Researcher: The target is a TonB-dependent receptor domain-containing protein from Paracoccus.

Target sequence: SNGIMAYASLSTSFSPNLGFVYDDASDTSGSPADPTQSTQREIGMKYAPQGTNLLFSAALFDIDQRDGVVLDASTGVNRQRQLDLNSRGLELEAQANWDNGWGVIASYAHQRVKIEKGATGTEGNELSATPNDTLSLWAKYDIRNGPLEGVGLGAGLRYVGESYGDDSNSITNDARTFVDLSVSYDLPQVPGVRMQLNVKNVFDQEKTTCTSGYCYRDEGRVWSASLSRRF

Starting binder sequence: GPAAERTVRLVYDEDRGLLTLTVTYRSLDPDEPRYEQEVFYFRDPDRPDADDPDARPYLLRIEVEFDGDRVRARFYDDDGRVLVVEI

The two are predicted to dock like this:
């Protein structure tokens, strides 16, 4: 009648690790790596009203990870270390399609990933390169009549919130927003053939993202054109 | 419904000056899954490094022919080669 489903889940995972871990530069012998263990607690809902193509979902989650493996190159050689993390957050997702040619997909995540056990000075900090907020929107419109019948238009927005660029939380990655556009045309004279032009990152935003103290340039504007046929 | 899809895709990355041509075939029949792909790389001749020998080849011209129910694309590079794809 209302199309609502609610759920709660508890799941665990277990991943063995190879090799040795080292506590600091003075530890020349190391010890065997412990398996990575994760426990996820989640409650959520999904809403799919009957007679529609609408779908909504929301979830609250709490994930504990023990003994995750990272590489530490600070001693001049790559060494493994293990850390414990906690992640808490909210995920939202919606999609909708209408008979008039419009369609929308949206997703939003808010999360906080904290180092519970790690290198000296990092405990209690946020894990590097884990944005607190991400948002993705895409809208399309398919023209169904008139001289432009067969044309599809699309526009989207991708938001990546602030994050830290190192586990000491001394470097900040700024929030950034990318806009994408799409146009397509289904050729009426040649059934099954579609032309498409896409532009990702329309405004050519070139930001730098740092993780674990290493910084990399984000991808810039990318053009894509395609011609495809289903037969 | 349709049993297969063929796609010719051209992607241009302005920051790298890199043009990637992908020709893809995939089966839409769940009982006979098949995927084939060929990838070709071209440099942008209008970039500052276009005269670099390591930046060759670059794409000079694209022709798309529509003849009845036939669709054919031709890709001409700077070395005199022509790639022909029937879609």
């Amino acid at each position: 009648s209302n199309g609502i489903m609610a759920y709660a889940s508890l799941s665990t995972s277990f991943s063995p690790n190879l090799g040795f871990v080292y506590d600091d530069a003075s530890d020349t012998s190391g010890s065997p790596a412990d398996p990575t263990q994760s426990t996820q607690r989640e409650i959520g809902m999904k809403y799919a009203p009957q007679g529609t193509n609408l779908l909504f979902s929301a979830a609250l989650f709490d994930i504990d990870q023990r003994d995750g493996v990272v590489l530490d190159a600070s001693t001049g050689v790559n060494r493994q270390r293990q850390l414990d993390l906690n992640s808490r957050g909210l995920e939202l997702e919606a999609q909708a399609n209408w008979d008039n040619g419009w369609g929308v997909i949206a997703s939003y995540a808010h999360q906080r990933v904290k180092i519970e056990k790690g290198a000296t000075g990092t405990e209690g900090n946020e894990l590097s390169a884990t944005p607190n907020d991400t948002l993705s929107l895409w809208a399309k419109y398919d023209i169904r009549n008139g001289p432009l019948e067969g044309v599809g238009l699309g526009a989207g927005l991708r938001y990546v919130g602030e994050s830290y660029g190192d586990d000491s939380n001394s470097i900040t990655n700024d929030a950034r927003t990318f806009v994408d556009l799409s146009v397509s045309y289904d050729l009426p004279q040649v059934p099954g053939v579609r032309m498409q032009l896409n532009v990702k990152n329309v405004f050519d935003q070139e930001k730098t993202t740092c993780t674990s103290g290493y910084c990399y340039r984000d991808e810039g504007r990318v053009w894509s054109a395609s011609l495809s046929r289903r037969f | 419904g349709p049993a297969a899809e063929r796609t010719v895709r051209l992607v241009y990355d302005e920051d790298r000056g890199l043009l990637t041509l992908t020709v893809t075939y995939r089966s839409l029949d769940p009982d006979e899954p098949r995927y084939e792909q060929e990838v070709f790389y071209f440099r942008d001749p209008d970039r500052p490094d276009a005269d670099d020998p390591d930046a060759r080849p670059y794409l000079l011209r694209i022709e798309v022919e529509f003849d009845g129910d036939r669709v054919r694309a031709r890709f001409y590079d700077d070395d005199g080669r022509v790639l022909v794809v029937e879609i």

Modeller: All the structures and binding effects we discuss are computed predictions, not measurements.

Researcher: The first design puts lysine in place of Leu28 and tyrosine in place of Phe66 in the binder. Leu28, in a loop, rests against target Arg230, and Phe66, in strand 4, against target Leu187. Does the binder hold on any differently?

Modeller: Yes, it is predicted to lose much of its hold, with no reliable binding arrangement emerging. Lysine may repel Arg230, or tyrosine's hydroxyl may suit a greasy contact poorly. The starting binder remains the parent sequence.

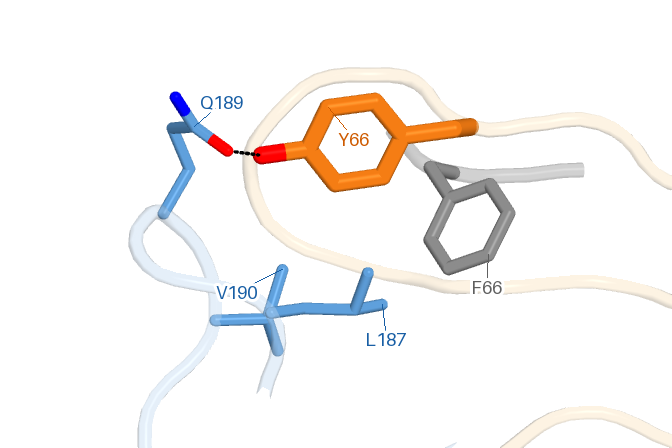
Tyrosine in place of Phe66 near target Leu187, Gln189 and Val190, with the old side chain gray, the new one orange and target residues blue. The close-ups each come from a single predicted structure, whose polar contacts are dashed; the description keeps to bonds found in a majority of the models.

Researcher: The binder's terminal Ile87 touches target Leu227, Ser228 and Arg229, and has a backbone hydrogen bond to Arg229. Does leucine in place of Ile87 weaken or strengthen the grip?

Modeller: It strengthens the predicted grip, and this becomes the parent sequence. Leucine keeps the side-chain contacts with Leu227 and Arg229. It gains no new partner, so the reason is uncertain, though branching farther from the backbone may fit better.

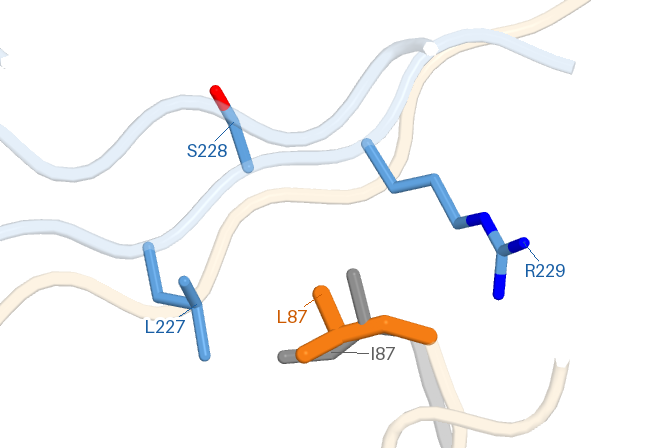
Leucine in place of Ile87, beside target Leu227, Ser228 and Arg229.

Researcher: Glu5, in binder strand 1, lies against target Arg230 and forms a salt bridge with it. Is tyrosine in place of Glu5 affinity-enhancing, affinity-reducing or neutral?

Modeller: Affinity-reducing in the prediction, so it is dropped. Tyrosine still touches Arg230 but cannot pair with its charge. Binder Pro2 and Ala3 also lose their contacts with target Phe231, suggesting that the salt bridge helps secure this end of the strand.

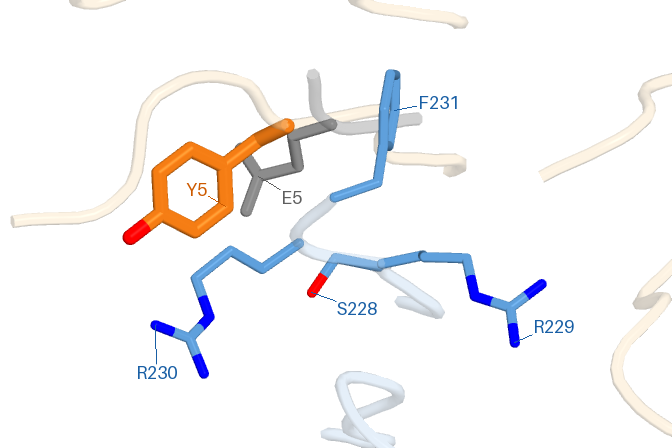
Tyrosine in place of Glu5, with target Ser228, Arg229, Arg230 and Phe231.

Researcher: Take asparagine in place of Pro2, lysine in place of Arg6 and lysine in place of Phe66. Pro2 touches target Arg230 and Phe231, Arg6 touches Phe231 and bonds backbone to backbone with Arg229, and Phe66 meets Leu187. Does the hold change?

Modeller: Yes, the modelled hold is weaker, and the parent sequence stays. Asn2 and Lys6 both lose Phe231, while Lys66 leaves Leu187 for target Gln189 and Val190. Binder Val11 gains contact with target Ser224, but that probably cannot offset the lost hydrophobic packing.

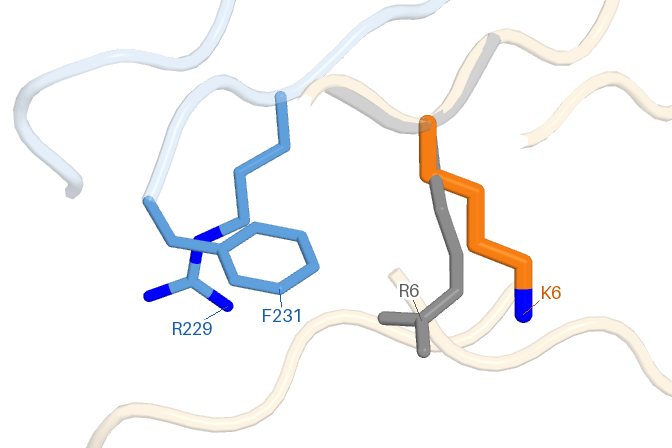
Lysine in place of Arg6, near target Arg229 and Phe231.

Researcher: What about histidine in place of Glu5, glutamine in place of Arg6 and glutamate in place of Leu10? The original residues engage target Arg230, Arg229 with Phe231, and the Ala225 backbone, respectively. Weaker or stronger?

Modeller: Much weaker, as computed, with no dependable placement, so none is kept. The acidic partner of Arg230 is gone, and a charge replaces a hydrophobic residue in strand 1. Either could matter, as could losing Arg6.

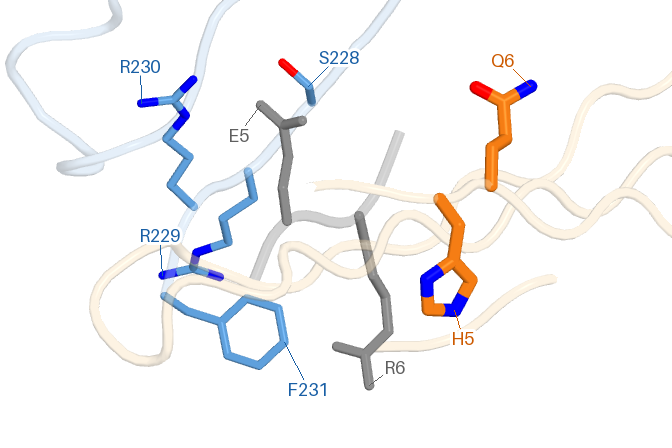
Histidine in place of Glu5 and glutamine in place of Arg6, overlaid on the parent complex near target Ser228, Arg229, Arg230 and Phe231.

Researcher: How would you classify aspartate in place of Glu32 together with aspartate in place of Arg47? Both sit in binder loops without any consistent target contact.

Modeller: Predicted to be affinity-enhancing, and both join the parent sequence. Neither aspartate settles against the target, so contacts don't explain the gain. A more negative overall charge or altered loop preferences might contribute.

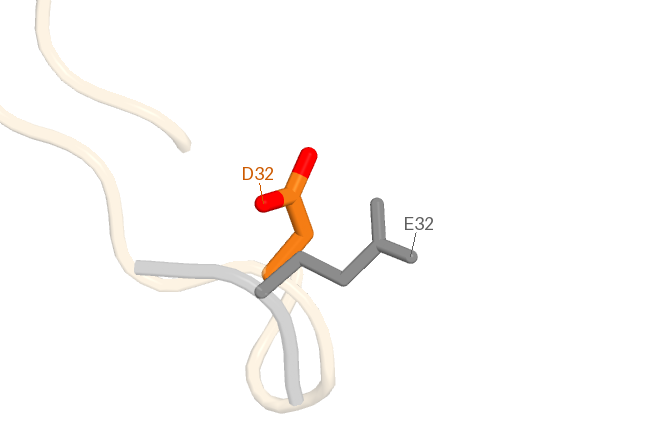
Aspartate in place of Glu32, with no target residue close enough to show.

Researcher: Ala3, in binder strand 1, shares a backbone hydrogen bond with target Phe231. With valine in place of Ala3, does the binder hold on differently?

Modeller: Not really; the predicted hold is about the same, and the parent sequence is unchanged. Valine makes the same bond, which presumably depends little on the side chain.

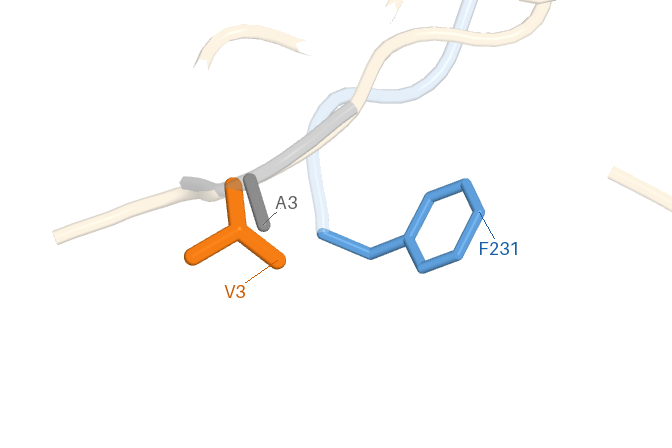
Valine in place of Ala3, beside target Phe231.

Researcher: Leu10, farther along that strand, pairs its backbone with target Ala225. Does phenylalanine in place of Leu10 weaken or strengthen the grip?

Modeller: It greatly weakens the modelled grip and is discarded. The backbone bond survives, so the contacts offer no explanation. Perhaps this position needs leucine's size and greasiness to pack properly, which would also fit the earlier result with glutamate.

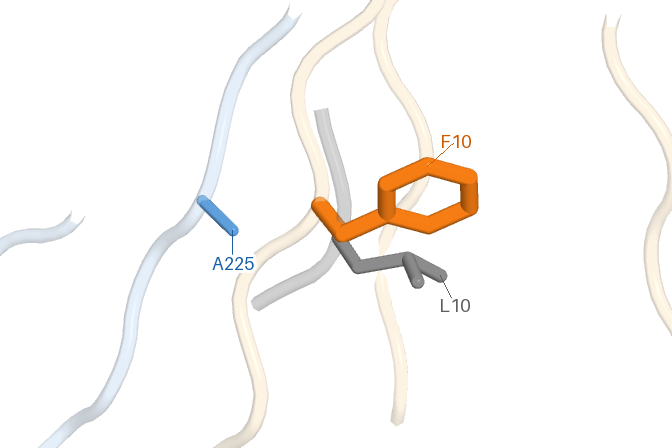
Phenylalanine in place of Leu10, beside target Ala225.

Researcher: Ile62, in binder strand 4, has no lasting contact with the target. Where does valine in place of Ile62 fall?

Modeller: It is computed to be neutral, and we keep the parent sequence. Valine also stays clear of the target, although binder Val8 now touches target Leu227. Losing one methyl group here seems easily tolerated.

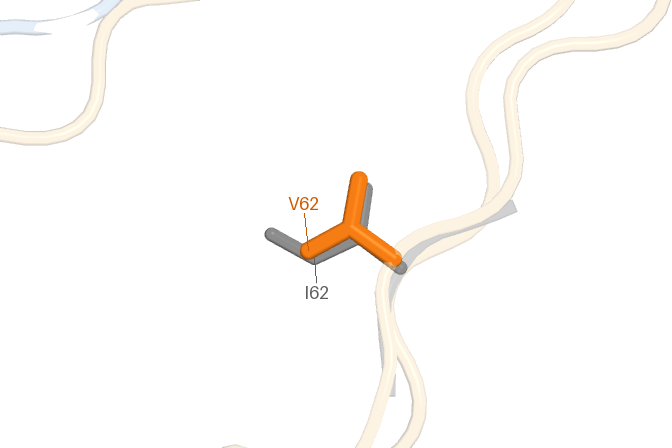
Valine in place of Ile62, with no target residue near enough to draw.

Researcher: Consider leucine in place of Ala3, leucine in place of Glu14 and methionine in place of Leu28. Ala3 bonds to target Phe231, and Leu28 touches Arg230. Glu14, in a loop near target Asp204, lies against Arg221 and Trp223, hydrogen-bonds to both and forms a salt bridge with Arg221. Is the hold different?

Modeller: Yes, far poorer in the prediction, which finds no convincing way to dock the binder. The parent sequence stands. Leucine cannot reproduce the polar side-chain interactions of Glu14, making that a likely cause, though the other mutations may contribute.

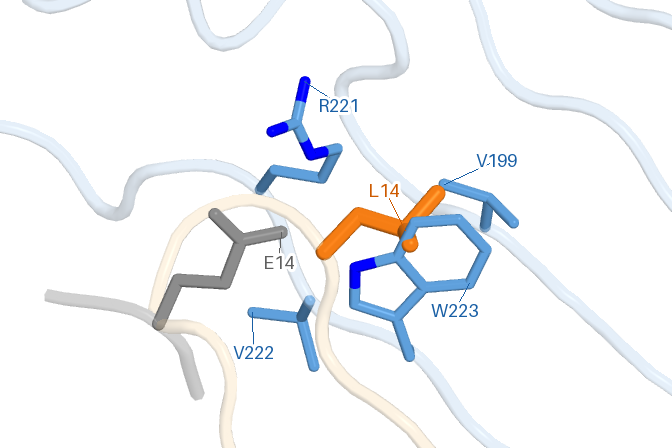
Leucine in place of Glu14, overlaid on the parent complex near target Val199, Arg221, Val222 and Trp223.

Researcher: Now leucine in place of Arg6 and aspartate in place of Glu14. Arg6 engages target Arg229 and Phe231, and Glu14 engages Arg221 and Trp223. Does the grip loosen or tighten?

Modeller: It is expected to loosen, so neither is retained. Asp14 keeps the salt bridge but loses Trp223, probably because it is shorter. Leu6 keeps its backbone bond, yet both it and binder Pro2 lose Phe231. Binder Leu87 gains target Ser228, apparently too little to compensate.

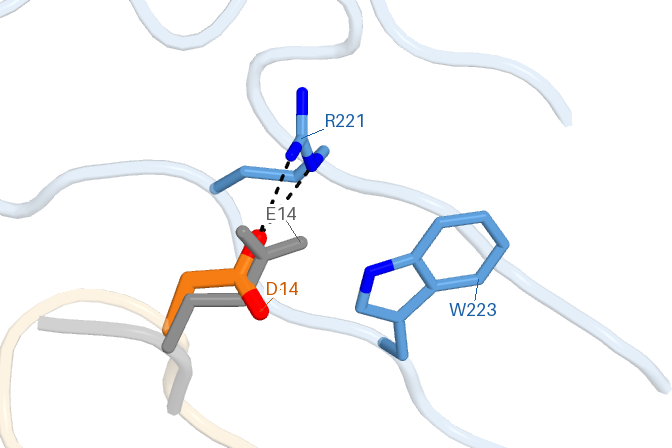
Aspartate in place of Glu14, with target Arg221 and Trp223.

Researcher: Classify histidine in place of Arg6, methionine in place of Glu14 and tryptophan in place of Arg26. The first two have the contacts just described, and Arg26, in binder strand 2, sits near the like-charged target Arg230.

Modeller: Strongly affinity-reducing, as modelled, and not carried forward. The binder sits differently: His6 bonds to the backbone of target Thr12, Met14 pairs with target Ile4, and Trp26 finds no regular partner. Removing side-chain anchors at both ends of the pairing may let it settle on another strand.

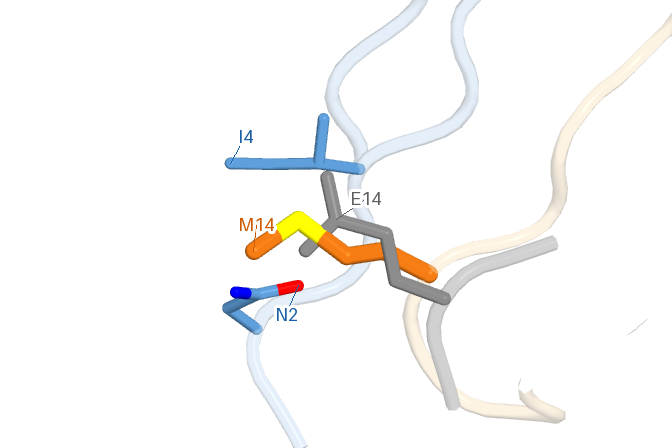
Methionine in place of Glu14, with the two binders superimposed near target Asn2 and Ile4.

Researcher: Suppose we have glycine in place of Glu5 and glutamine in place of Arg6, whose side chains meet target Arg230 and Phe231, respectively. Any difference in hold?

Modeller: Yes, a large predicted loss, with no trustworthy arrangement of the complex. The parent sequence stays. Glycine removes the salt bridge and generally destabilizes strands, while glutamine may cover Phe231 less well. Their effects can't be separated here.

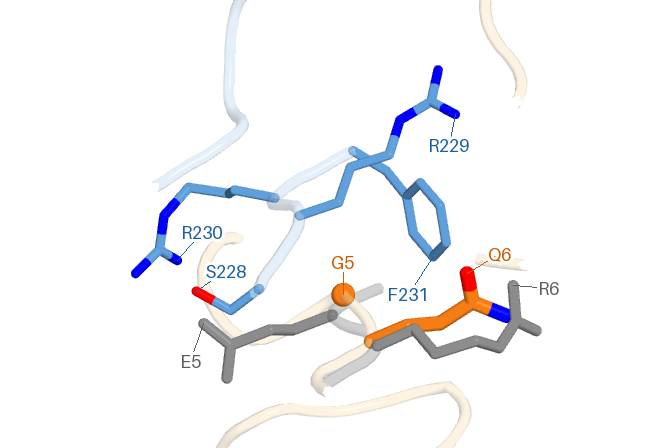
Glycine in place of Glu5 and glutamine in place of Arg6, with target Ser228, Arg229, Arg230 and Phe231.

Researcher: Binder Val8 pairs its backbone with target Leu227, and Val71, in strand 5, touches target Val190. Do isoleucine in place of Val8 and tyrosine in place of Val71 weaken or strengthen the grip?

Modeller: They weaken the computed grip sharply and are set aside. Ile8 keeps its backbone bond, Tyr71 reaches target Val190 and Val193, and binder Arg9 gains a hydrogen bond to target Ser224. However, binder Phe66 loses target Leu187, so the added bulk may crowd this hydrophobic patch.

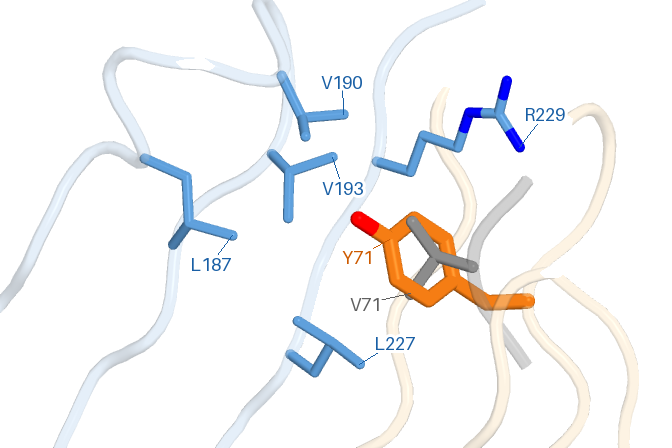
Tyrosine in place of Val71, among target Leu187, Val190, Val193, Leu227 and Arg229.

Researcher: Thr7, in binder strand 1, leans on target Ser228. Is glutamine in place of Thr7 enhancing, reducing or neutral?

Modeller: Neutral in the prediction, leaving the parent sequence as it is. Glutamine spans target Ser226 and Ser228, and binder Val8 picks up target Leu227. Extra contact with these small polar residues appears to be worth little.

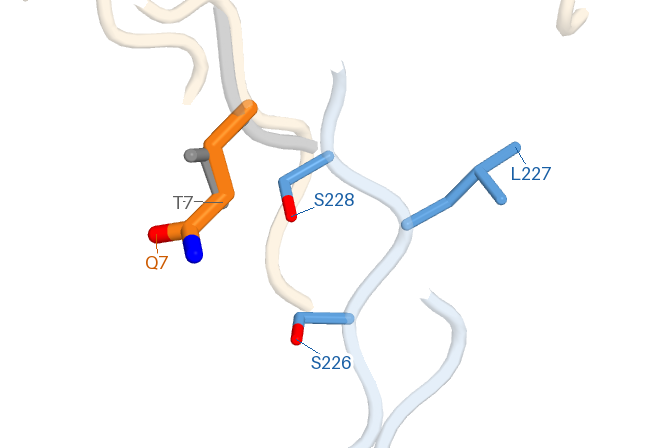
Glutamine in place of Thr7, with target Ser226, Leu227 and Ser228.

Researcher: Arg9, in the same strand, rests on target Ser226. Does glutamine in place of Arg9 alter the hold?

Modeller: Not really; the modelled hold is much as before, so arginine stays. Glutamine touches the same serine, suggesting that a positive charge is unnecessary here.

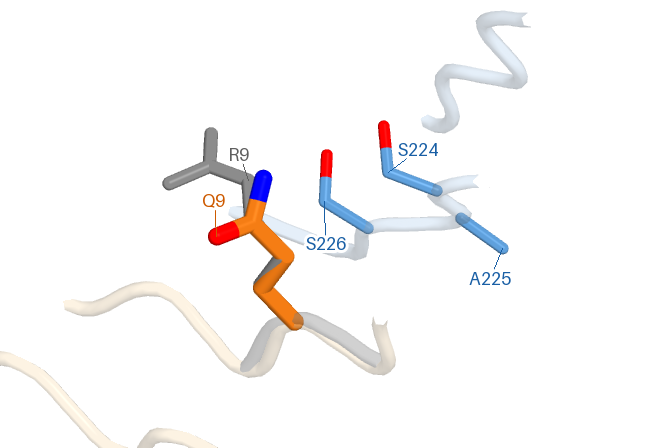
Glutamine in place of Arg9, with target Ser224, Ala225 and Ser226.

Researcher: Take valine in place of Ala3, alanine in place of Asp15 and isoleucine in place of Val71. Ala3 bonds to target Phe231, and Val71 touches Val190. Asp15, in a loop, hydrogen-bonds to the target's Gly220 backbone and lies near its Asp204 and Glu206. Weaker or stronger?

Modeller: Stronger, by prediction, and all three enter the parent sequence. Val3 keeps the backbone bond, Ala15 only grazes Gly220, and Ile71 shifts to target Val193. Since Val3 alone was neutral, the gain probably comes from relieving repulsion between acids, better hydrophobic packing, or both.

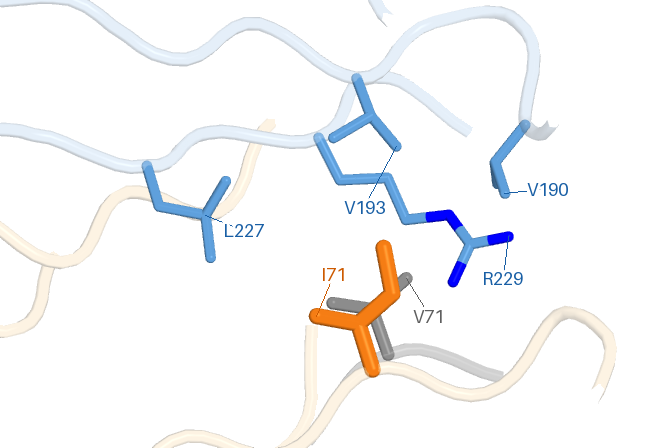
Isoleucine in place of Val71, among target Val190, Val193, Leu227 and Arg229.

Researcher: How do you classify leucine in place of Ala73 with aspartate in place of Glu86? These sit in binder strands 5 and 6, and neither regularly touches the target.

Modeller: Neutral, as computed, so neither is adopted. Leu73 reaches target Leu227, while Asp86 makes no consistent contact. The added hydrophobic contact evidently isn't enough to improve this design.

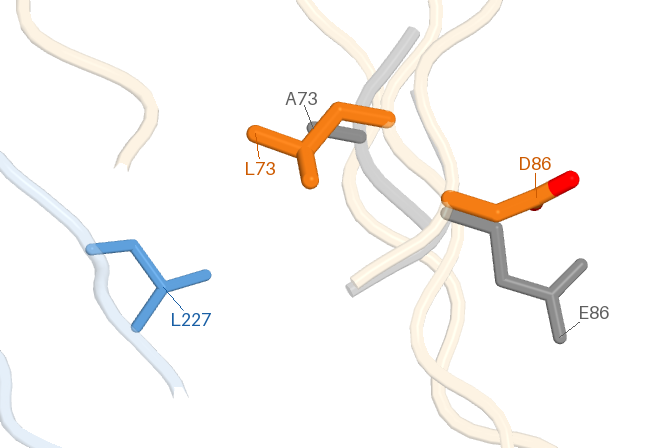
Leucine in place of Ala73 and aspartate in place of Glu86, with target Leu227.

Researcher: Which design is best overall?

Modeller: The one carrying Val3, Ala15, Asp32, Asp47, Ile71 and Leu87. It is predicted to bind far better than the starting binder, with a confidently modelled interface.

Its sequence is: GPVAERTVRLVYDEARGLLTLTVTYRSLDPDDPRYEQEVFYFRDPDDPDADDPDARPYLLRIEVEFDGDRIRARFYDDDGRVLVVEL

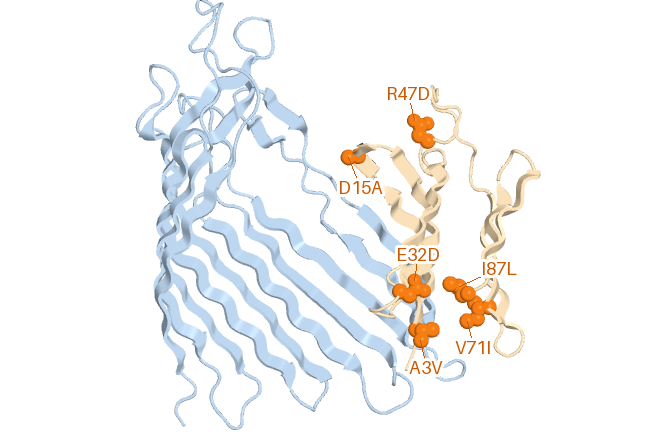
The whole final complex, with the target pale blue, the binder pale orange and side chains that differ from the start as orange spheres.

Researcher: What does this target want from a binder?

Modeller: The predictions favor a binder strand paired backbone to backbone with the target's Arg221 to Phe231 stretch, anchored near each end by glutamate. Binder Glu5 meets target Arg230, while Glu14 meets Arg221 and has the length to reach Trp223, which binder Tyr12 also touches. Binder Pro2, Ala4 and Arg6 cover target Phe231. Every design replacing Arg6 fares worse, though none changes it alone.

Alongside the strand, the predictions favor well-fitted hydrophobic side chains: binder Phe66 against target Leu187, Ile71 against Val193, and Leu87 against Leu227 and Arg229. Binder positions 3, 7, 9 and 62 tolerate the modest substitutions tried.

They argue against removing either glutamate or putting phenylalanine at binder position 10. Less certainly, because these come from combined mutations, they disfavor replacing Leu28 or Phe66, a bulky ring at position 71, and an acid at position 15 beside the target's Asp204 and Glu206.